# Shaping a nanobody against a bacterial MIP18 family-like protein

The target is a bacterial protein containing a MIP18 family-like domain, and the sequence used may cover only part of it. The binding site is mostly helical, with hydrophobic side chains bordered by polar ones, and extends to the chain's C-terminal end.

Target sequence: MNEKLIGAVLEKLREVMDPETGVDVVRMRLIENLVCDEDGDISYTFRPSSPLCPIAVPLAMEIIQAVSDVPGVNRQHMQVVDYVQADQLNALLKTILQS

Starting nanobody: QVQLQESGGGLVQAGGSLRLSCTTSGRGVSFYSASWFRQAPGEEREFVGAINSRRGSEDYADSVKGRFTISRDNAKNTFYLQMNSLKTEDTAVYYCAALVYTFLGLRAFDLYWGQGTQVTVSS

Co-folded model of the target and the binder:
């Protein structure tokens, strides 16, 4: 529905690089199910490249910062999947991302 | 190297109280967000509560609201879980998990767990 904002978010996320590959998180397909409502509330899935990815947490934080920098983004929700510590990370992100 | 250490677990009668501590060690570290989880035998790990260190915003599981309180002492790099009006169903291993900010590495944030502390509530 808010396709312009989705496009801006994806453009910003192309600036976020996986330091192990040197490829941006969009090309690596680490961002899935990106949706945005009319109020600018963004939801998406973060899937690290492996369940044991040693940089998953710092990369997640870089993604969150990049999304928050896009004008028009109000709230964001990241759901981490296929990561050995997904439950713990999601719980902590909830305290960071709630307004 | 950053380490989390829980302490304060033990045996307590129903209706009693305990205070758990979670302390981080290491130079140039601060808690950014901290949480408590618990796991009873044969069950999956369950969220108990969390606190954001900067804003003091708190979140609790419904099963512990009004009975458990998280607090912090930033000078000691310590978070606490005050558990009051304990019930037998509160029996579990309690884990501290934290998102920690450092100035020393290429990455500023990472997630750390403690090793857990046993809480046993007898009837």
């Amino acid at each position: 529905m808010n396709e312009k904002l989705i496009g801006a978010v994806l453009e910003k996320l192309r600036e976020v690089m996986d330091p192990e590959t040197g490829v941006d998180v969009v090309r690596m397909r680490l961002i899935e199910n990106l949706v945005c409502d009319e109020d600018g509330d963004i939801s998406y899935t973060f899937r690290p490249s492996s369940p044991l990815c040693p940089i998953a947490v710092p990369l997640a934080m870089e993604i969150i910062q990049a999304v928050s920098d896009v004008p028009g983004v109000n709230r964001q929700h990241m759901q981490v999947v296929d990561y050995v510590q997904a439950d713990q990370l999601n719980a902590l992100l909830k305290t960071i991302l709630q307004s | 190297q950053v380490q989390l250490q829980e302490s304060g677990g033990g045996l307590v009668q129903a209706g009693g109280s305990l205070r758990l501590s979670c302390t981080t060690s290491g130079r140039g570290v601060s808690f950014y967000s901290a949480s408590w989880f618990r796991q009873a035998p044969g069950e999956e790990r369950e969220f108990v509560g969390a606190i954001n260190s900067r804003r003091g915003s708190e979140d609790y599981a419904d099963s512990v609201k009004g009975r458990f309180t998280i607090s912090r002492d930033n000078a000691k790099n310590t978070f606490y879980l005050q558990m009051n009006s304990l019930k037998t169903e509160d029996t579990a291993v309690y884990y501290c998990a934290a998102l920690v900010y450092t100035f020393l590495g290429l990455r500023a944030f990472d997630l750390y767990w403690g090793q857990g502390t046993q809480v046993t509530v007898s009837s």

Every structure and binding outcome here is computed rather than measured. Residues are numbered sequentially along each chain, not by an antibody scheme. Each trial modifies the current lead, the best design so far, which is initially the starting nanobody.

## Trial 1

Problem: What does S33V+S35N+R107M, spanning CDR1 and CDR3, do?

Solution: Predicted affinity decreases. Originally, binder Ser33 hydrogen-bonds to target Thr95 and rests against Ile96, binder Ser35 grazes target Leu92, and binder Arg107 meets target Pro58. Valine lacks serine's hydroxyl, which may matter, but the variant cannot be placed reliably and no swap is isolated.

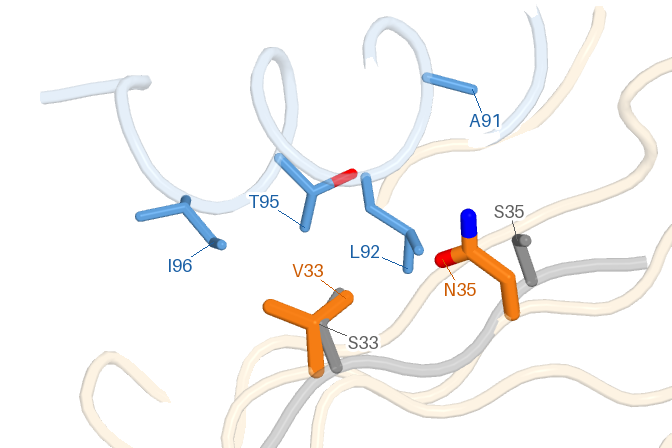
S33V+S35N, with old side chains gray, new ones orange, and target Ala91, Leu92, Thr95 and Ile96 blue. These views use one predicted model apiece and draw its polar contacts as dashes; a bond that most other predictions lack is treated as absent in the text.

## Trial 2

Problem: How does F109I in CDR3 fare?

Solution: Predicted affinity increases, and the variant becomes the current lead. Phenylalanine contacts target Met61, whereas isoleucine also reaches Pro58, suggesting that a branched aliphatic chain fits this hydrophobic patch better. Binder Ser57 gains a hydrogen bond to the target's Thr95 backbone and binder Leu99 meets target Leu89, while binder Arg107 leaves Pro58.

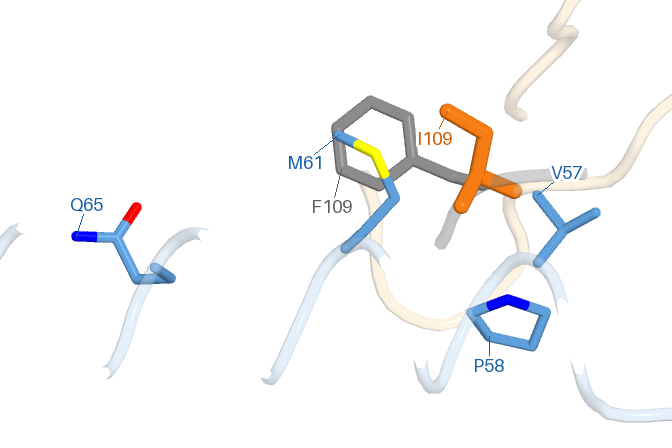
F109I beside target Val57, Pro58, Met61 and Gln65.

## Trial 3

Problem: What follows from D110F in CDR3?

Solution: The swap decreases predicted affinity. Aspartate only skims target Pro54 and Val57. Phenylalanine settles against target Pro58, but binder Ile109 loses that contact, so the ring may compete with its neighbour. A new hydrogen bond from binder Asn52 to the target's Thr95 backbone apparently cannot compensate.

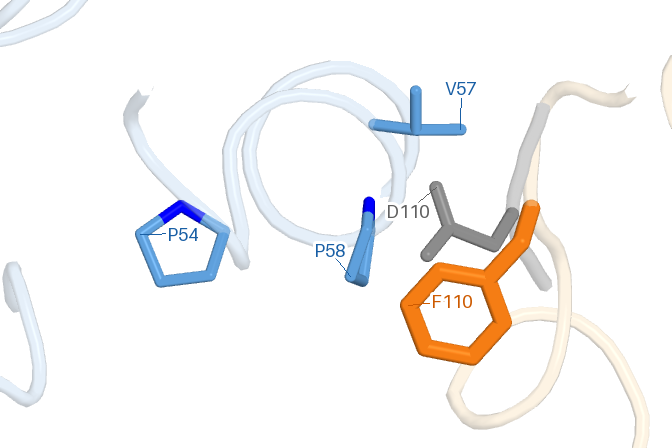
D110F beside target Pro54, Val57 and Pro58.

## Trial 4

Problem: What happens with S33A+S35R+I109V, in CDR1 and CDR3?

Solution: Predicted affinity decreases sharply, and no dependable complex emerges. In the current lead, both binder serines lie against target Leu92, and Ser33 hydrogen-bonds to its backbone and to target Thr95. Losing those bonds, crowding by arginine or shortening binder Ile109 could each contribute.

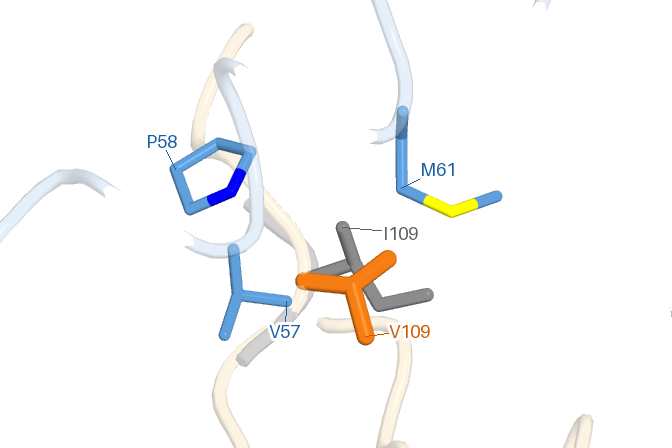
I109V, laid onto the earlier design's pose, near target Val57, Pro58 and Met61.

## Trial 5

Problem: How does I109A in CDR3 compare?

Solution: Predicted affinity decreases. Alanine keeps target Met61 but loses Pro58, and is probably too short to cover the patch. Elsewhere, binder Leu99 trades target Leu89 for Met61, binder Leu106 reaches target Gln65, and binder Asn52 bonds to the target's Thr95 backbone.

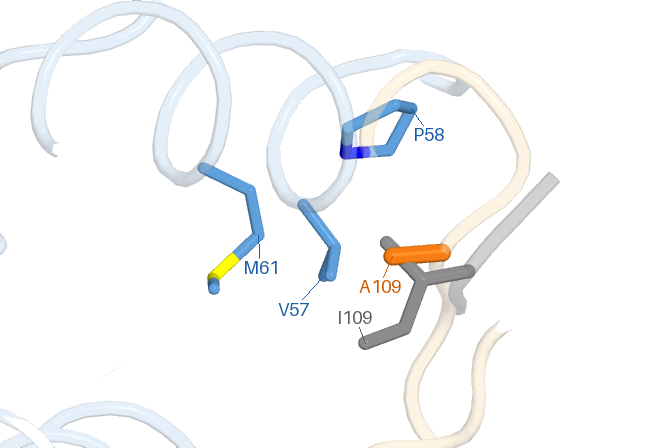
I109A beside target Val57, Pro58 and Met61.

## Trial 6

Problem: What is the effect of S33T+S35Q+R55F, across CDR1 and CDR2?

Solution: There is a large decrease in predicted affinity. The binder serines against target Leu92 both grow, while binder Arg55, which only brushes target Gln98 and Ser99, turns aromatic. Crowding near Leu92 is plausible even with polar replacements, but the variant's placement is too uncertain to tell.

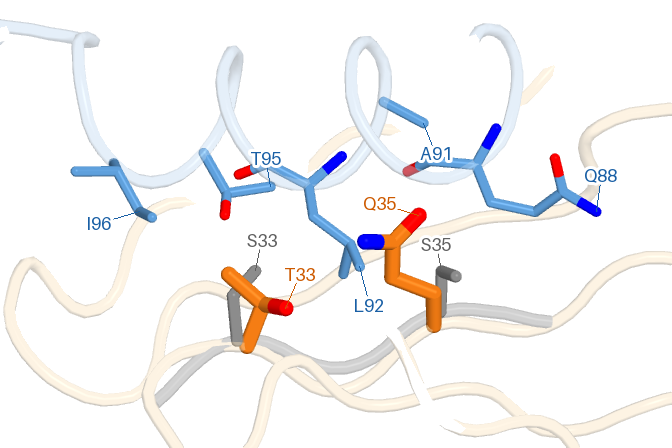
S33T+S35Q, laid onto the earlier design's pose, near target Gln88, Ala91, Leu92, Thr95 and Ile96.

## Trial 7

Problem: Does L111I in CDR3 change anything?

Solution: It increases predicted affinity and is carried forward. In the current lead, leucine contacts target Gln85, and isoleucine adds the target's Val57, Leu89 and Leu92. Branching closer to the backbone seems to suit this hydrophobic cluster. Binder Asn52 gains a hydrogen bond to the target's Thr95 backbone, while binder Ser35 loses its packing against Leu92.

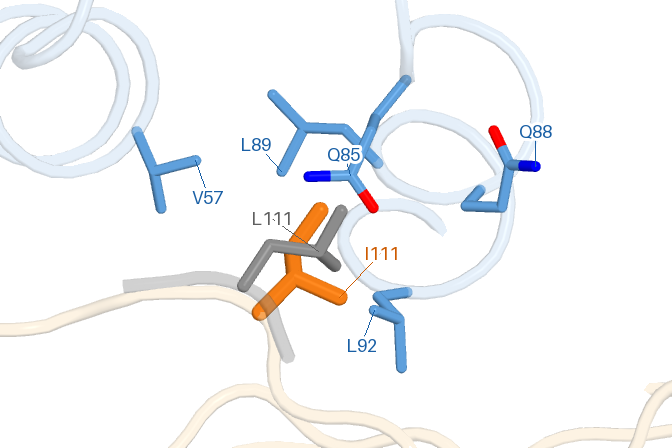
L111I among target Val57, Gln85, Gln88, Leu89 and Leu92.

## Trial 8

Problem: What comes of A34G+N52D+S57R, in CDR1 and CDR2?

Solution: Predicted affinity increases, and all three swaps join the current lead. Binder Arg57 retains serine's hydrogen bond to the target's Thr95 backbone, adds bonds to the Ile96 backbone and Ser99, and lies along Gln98. Binder Asn52 bonds to the Thr95 backbone, whereas Asp52 bonds to Thr95 through its own backbone and also touches Ile96. Binder position 34 grazes target Leu92 either way. Arginine's reach is an attractive explanation, but its contribution is not isolated.

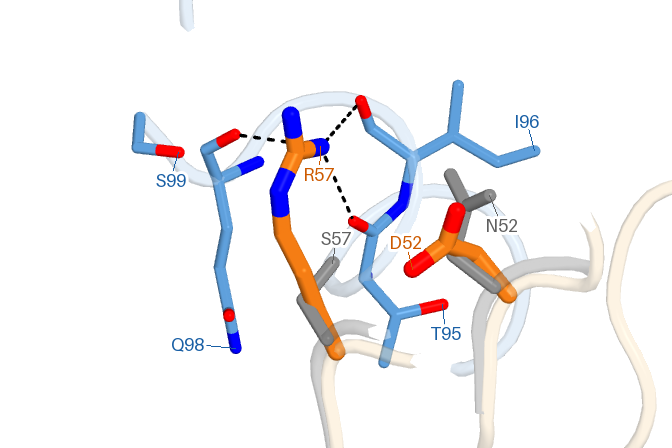
S57R+N52D beside target Thr95, Ile96, Gln98 and Ser99.

## Trial 9

Problem: How does the design respond to Y32R in CDR1?

Solution: Predicted affinity is about unchanged, so tyrosine stays. Tyrosine touches target Met61 and Ile96, while arginine keeps only Ile96. The ring's contact with Met61 appears to add little.

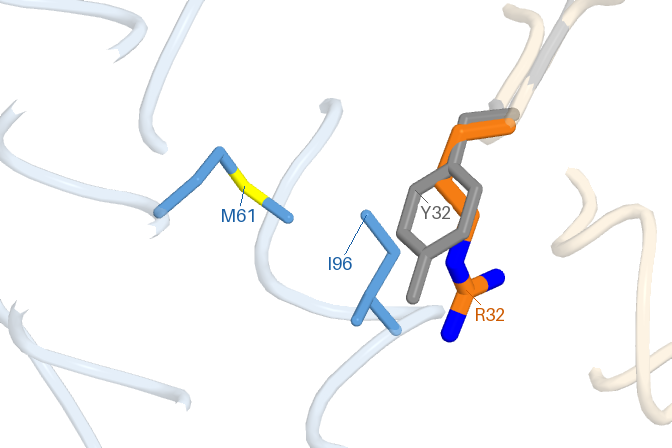
Y32R beside target Met61 and Ile96.

## Trial 10

Problem: What does S33I+A97G+D110L, in CDR1 and CDR3, bring?

Solution: Predicted affinity decreases steeply, with no trustworthy binding arrangement. Binder Ala97 and Asp110 have only marginal contact with target Leu92 and Val57, respectively. Suspicion therefore falls on replacing the hydrogen-bonding binder Ser33, although the other swaps could disturb CDR3's shape.

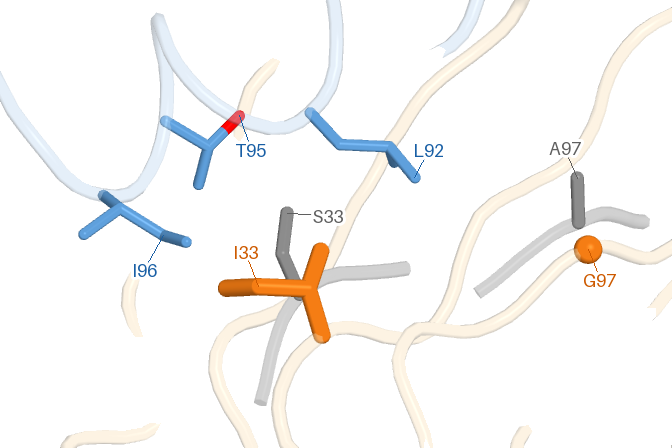
S33I+A97G near target Leu92, Thr95 and Ile96.

## Trial 11

Problem: What about L99I in CDR3?

Solution: A large decrease in predicted affinity follows. Both side chains contact target Leu92. Binder Ile109 loses target Val57, which it touches in the current lead, and binder Arg107 gains target Pro19. These modest shifts do not explain so large an effect.

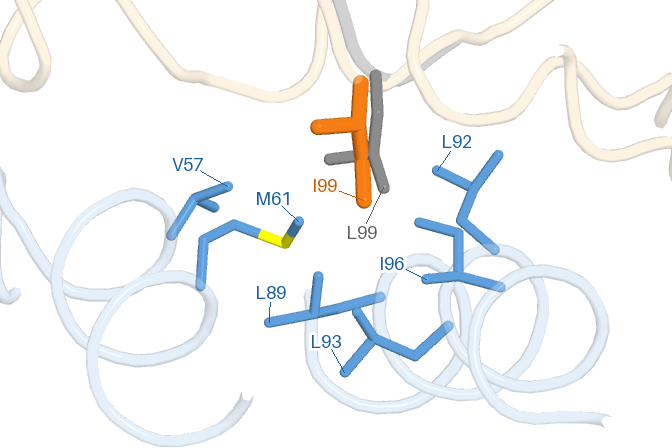
L99I among target Val57, Met61, Leu89, Leu92, Leu93 and Ile96.

## Trial 12

Problem: How does I109A fare when repeated on the current lead?

Solution: Again, predicted affinity decreases. Isoleucine sits against target Val57, Pro58 and Met61, which alanine scarcely reaches. Binder Leu99 and Leu106 pick up target Met61 and Gln65, respectively, apparently without making up for the lost hydrophobic contact.

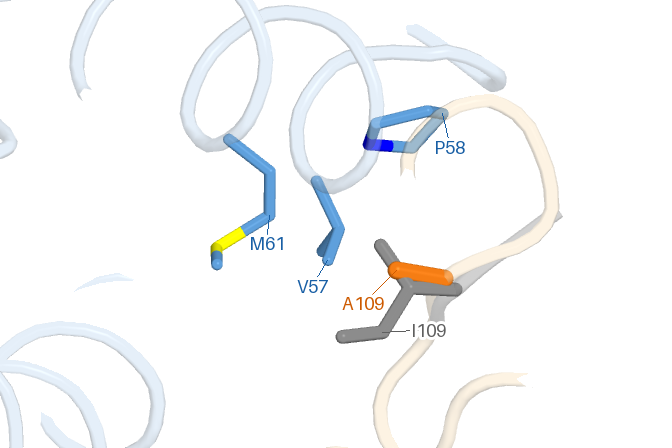
I109A near target Val57, Pro58 and Met61.

## Trial 13

Problem: What does Y32I in CDR1 do?

Solution: Predicted affinity holds roughly steady, and the swap is not kept. Isoleucine retains target Ile96 but gives up Met61. Binder Ile109 also loses target Val57 and Pro58, and the contacts do not show why that is tolerated here.

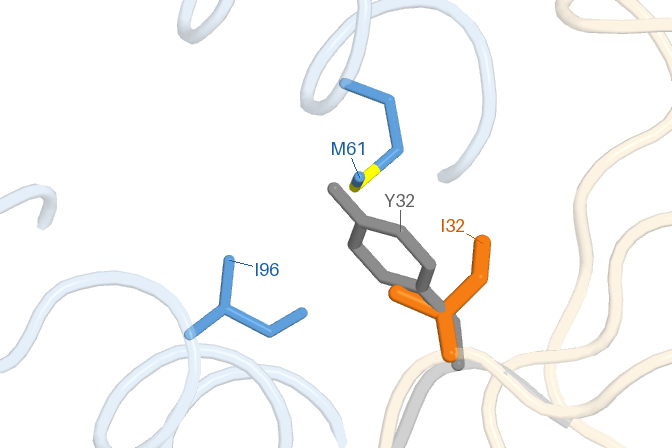
Y32I beside target Met61 and Ile96.

## Trial 14

Problem: What happens with S35L alone in CDR1?

Solution: Predicted affinity decreases greatly. Serine fits against target Leu92, whereas the leucine variant has no reliable placement. Space here is probably tight, which would also fit the earlier results with asparagine, arginine and glutamine.

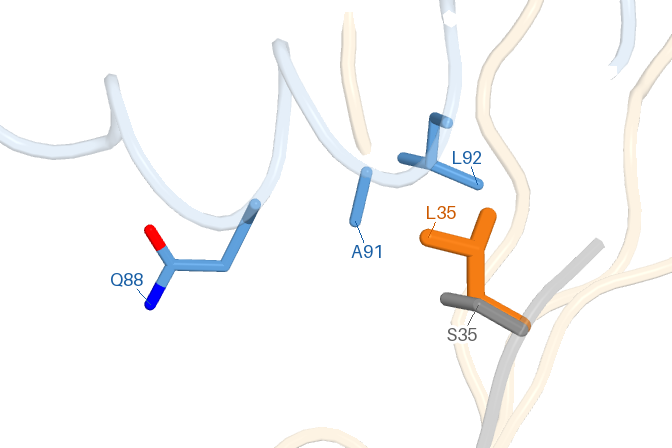
S35L, laid onto the earlier design's pose, near target Gln88, Ala91 and Leu92.

## Trial 15

Problem: How does Y32V in CDR1 compare?

Solution: The swap leaves predicted affinity much the same, and the current lead stands. Like arginine and isoleucine, valine loses target Met61 and keeps Ile96, suggesting a tolerant position.

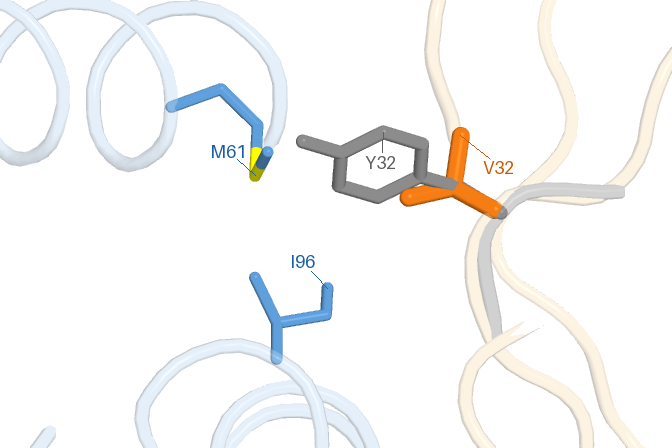
Y32V beside target Met61 and Ile96.

## Trial 16

Problem: What is the effect of I111V in CDR3?

Solution: Predicted affinity decreases. Valine preserves contact with target Gln85, Leu89 and Leu92 but misses Val57. Isoleucine's extra carbon probably lets it span the cluster.

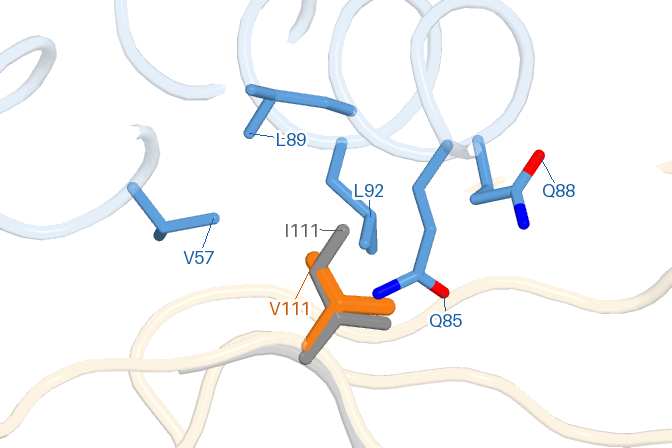
I111V among target Val57, Gln85, Gln88, Leu89 and Leu92.

## Trial 17

Problem: What results from S33V+L106D+I109D, in CDR1 and CDR3?

Solution: The combination sharply decreases predicted affinity. Binder Val33 still touches target Leu92 and Ile96 but lacks serine's hydrogen bonds. Binder Asp106 loses leucine's faint contact with target Pro58, and binder Asp109 only skims target Val57 and Pro58, leaving Met61. Binder Ser35 and Asp52 also lose target Leu92 and Thr95, respectively, though binder Ala50 gains Thr95. Lost bonds and charge beside a hydrophobic patch may both contribute.

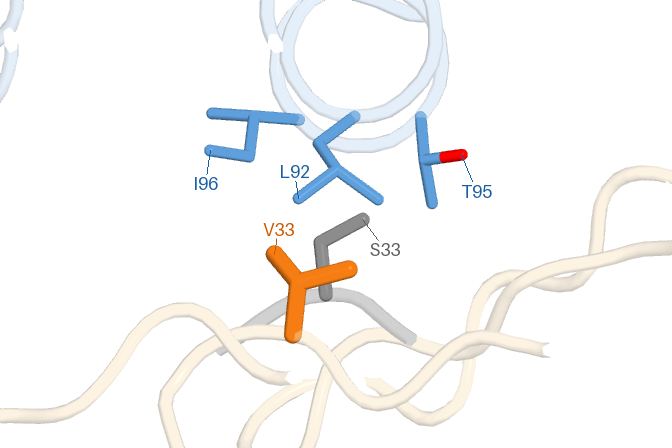
S33V beside target Leu92, Thr95 and Ile96.

## What this target wants from a binder

The best design comes from trial 8 and carries A34G+N52D+S57R+F109I+L111I, with a large increase in predicted affinity over the start.

Final nanobody: QVQLQESGGGLVQAGGSLRLSCTTSGRGVSFYSGSWFRQAPGEEREFVGAIDSRRGREDYADSVKGRFTISRDNAKNTFYLQMNSLKTEDTAVYYCAALVYTFLGLRAIDIYWGQGTQVTVSS

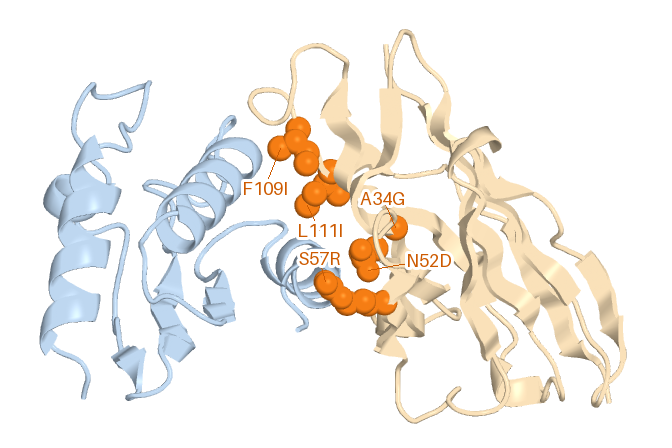
The final complex, with the target pale blue, the binder pale orange and side chains that differ from the start as orange spheres.

In CDR3, the predictions favor closely fitted aliphatic side chains: binder Ile109 on target Val57, Pro58 and Met61, binder Ile111 bridging target Val57, Leu89 and Leu92, and binder Leu99 on Leu92. In CDR1, they favor small serines at 33 and 35, with Ser33 hydrogen-bonding to target Leu92 and Thr95, while binder position 32 accepts varied side chains.

Along the target's C-terminal end, they favor binder Asp52 and Arg57, tested only together with Gly34. The framework contributes contacts that no trial probes: binder Phe37 and Trp113 on target Gln88, binder Phe47 on target Ala91, and a salt bridge from binder Asp59 to target Lys94.

The predictions disfavor bulk at binder position 35, isoleucine at 99, phenylalanine at 110 and shorter side chains at 109 or 111. Replacing Ser33 or putting a negative charge at 109 also looks unfavorable, though that evidence comes only from combined swaps.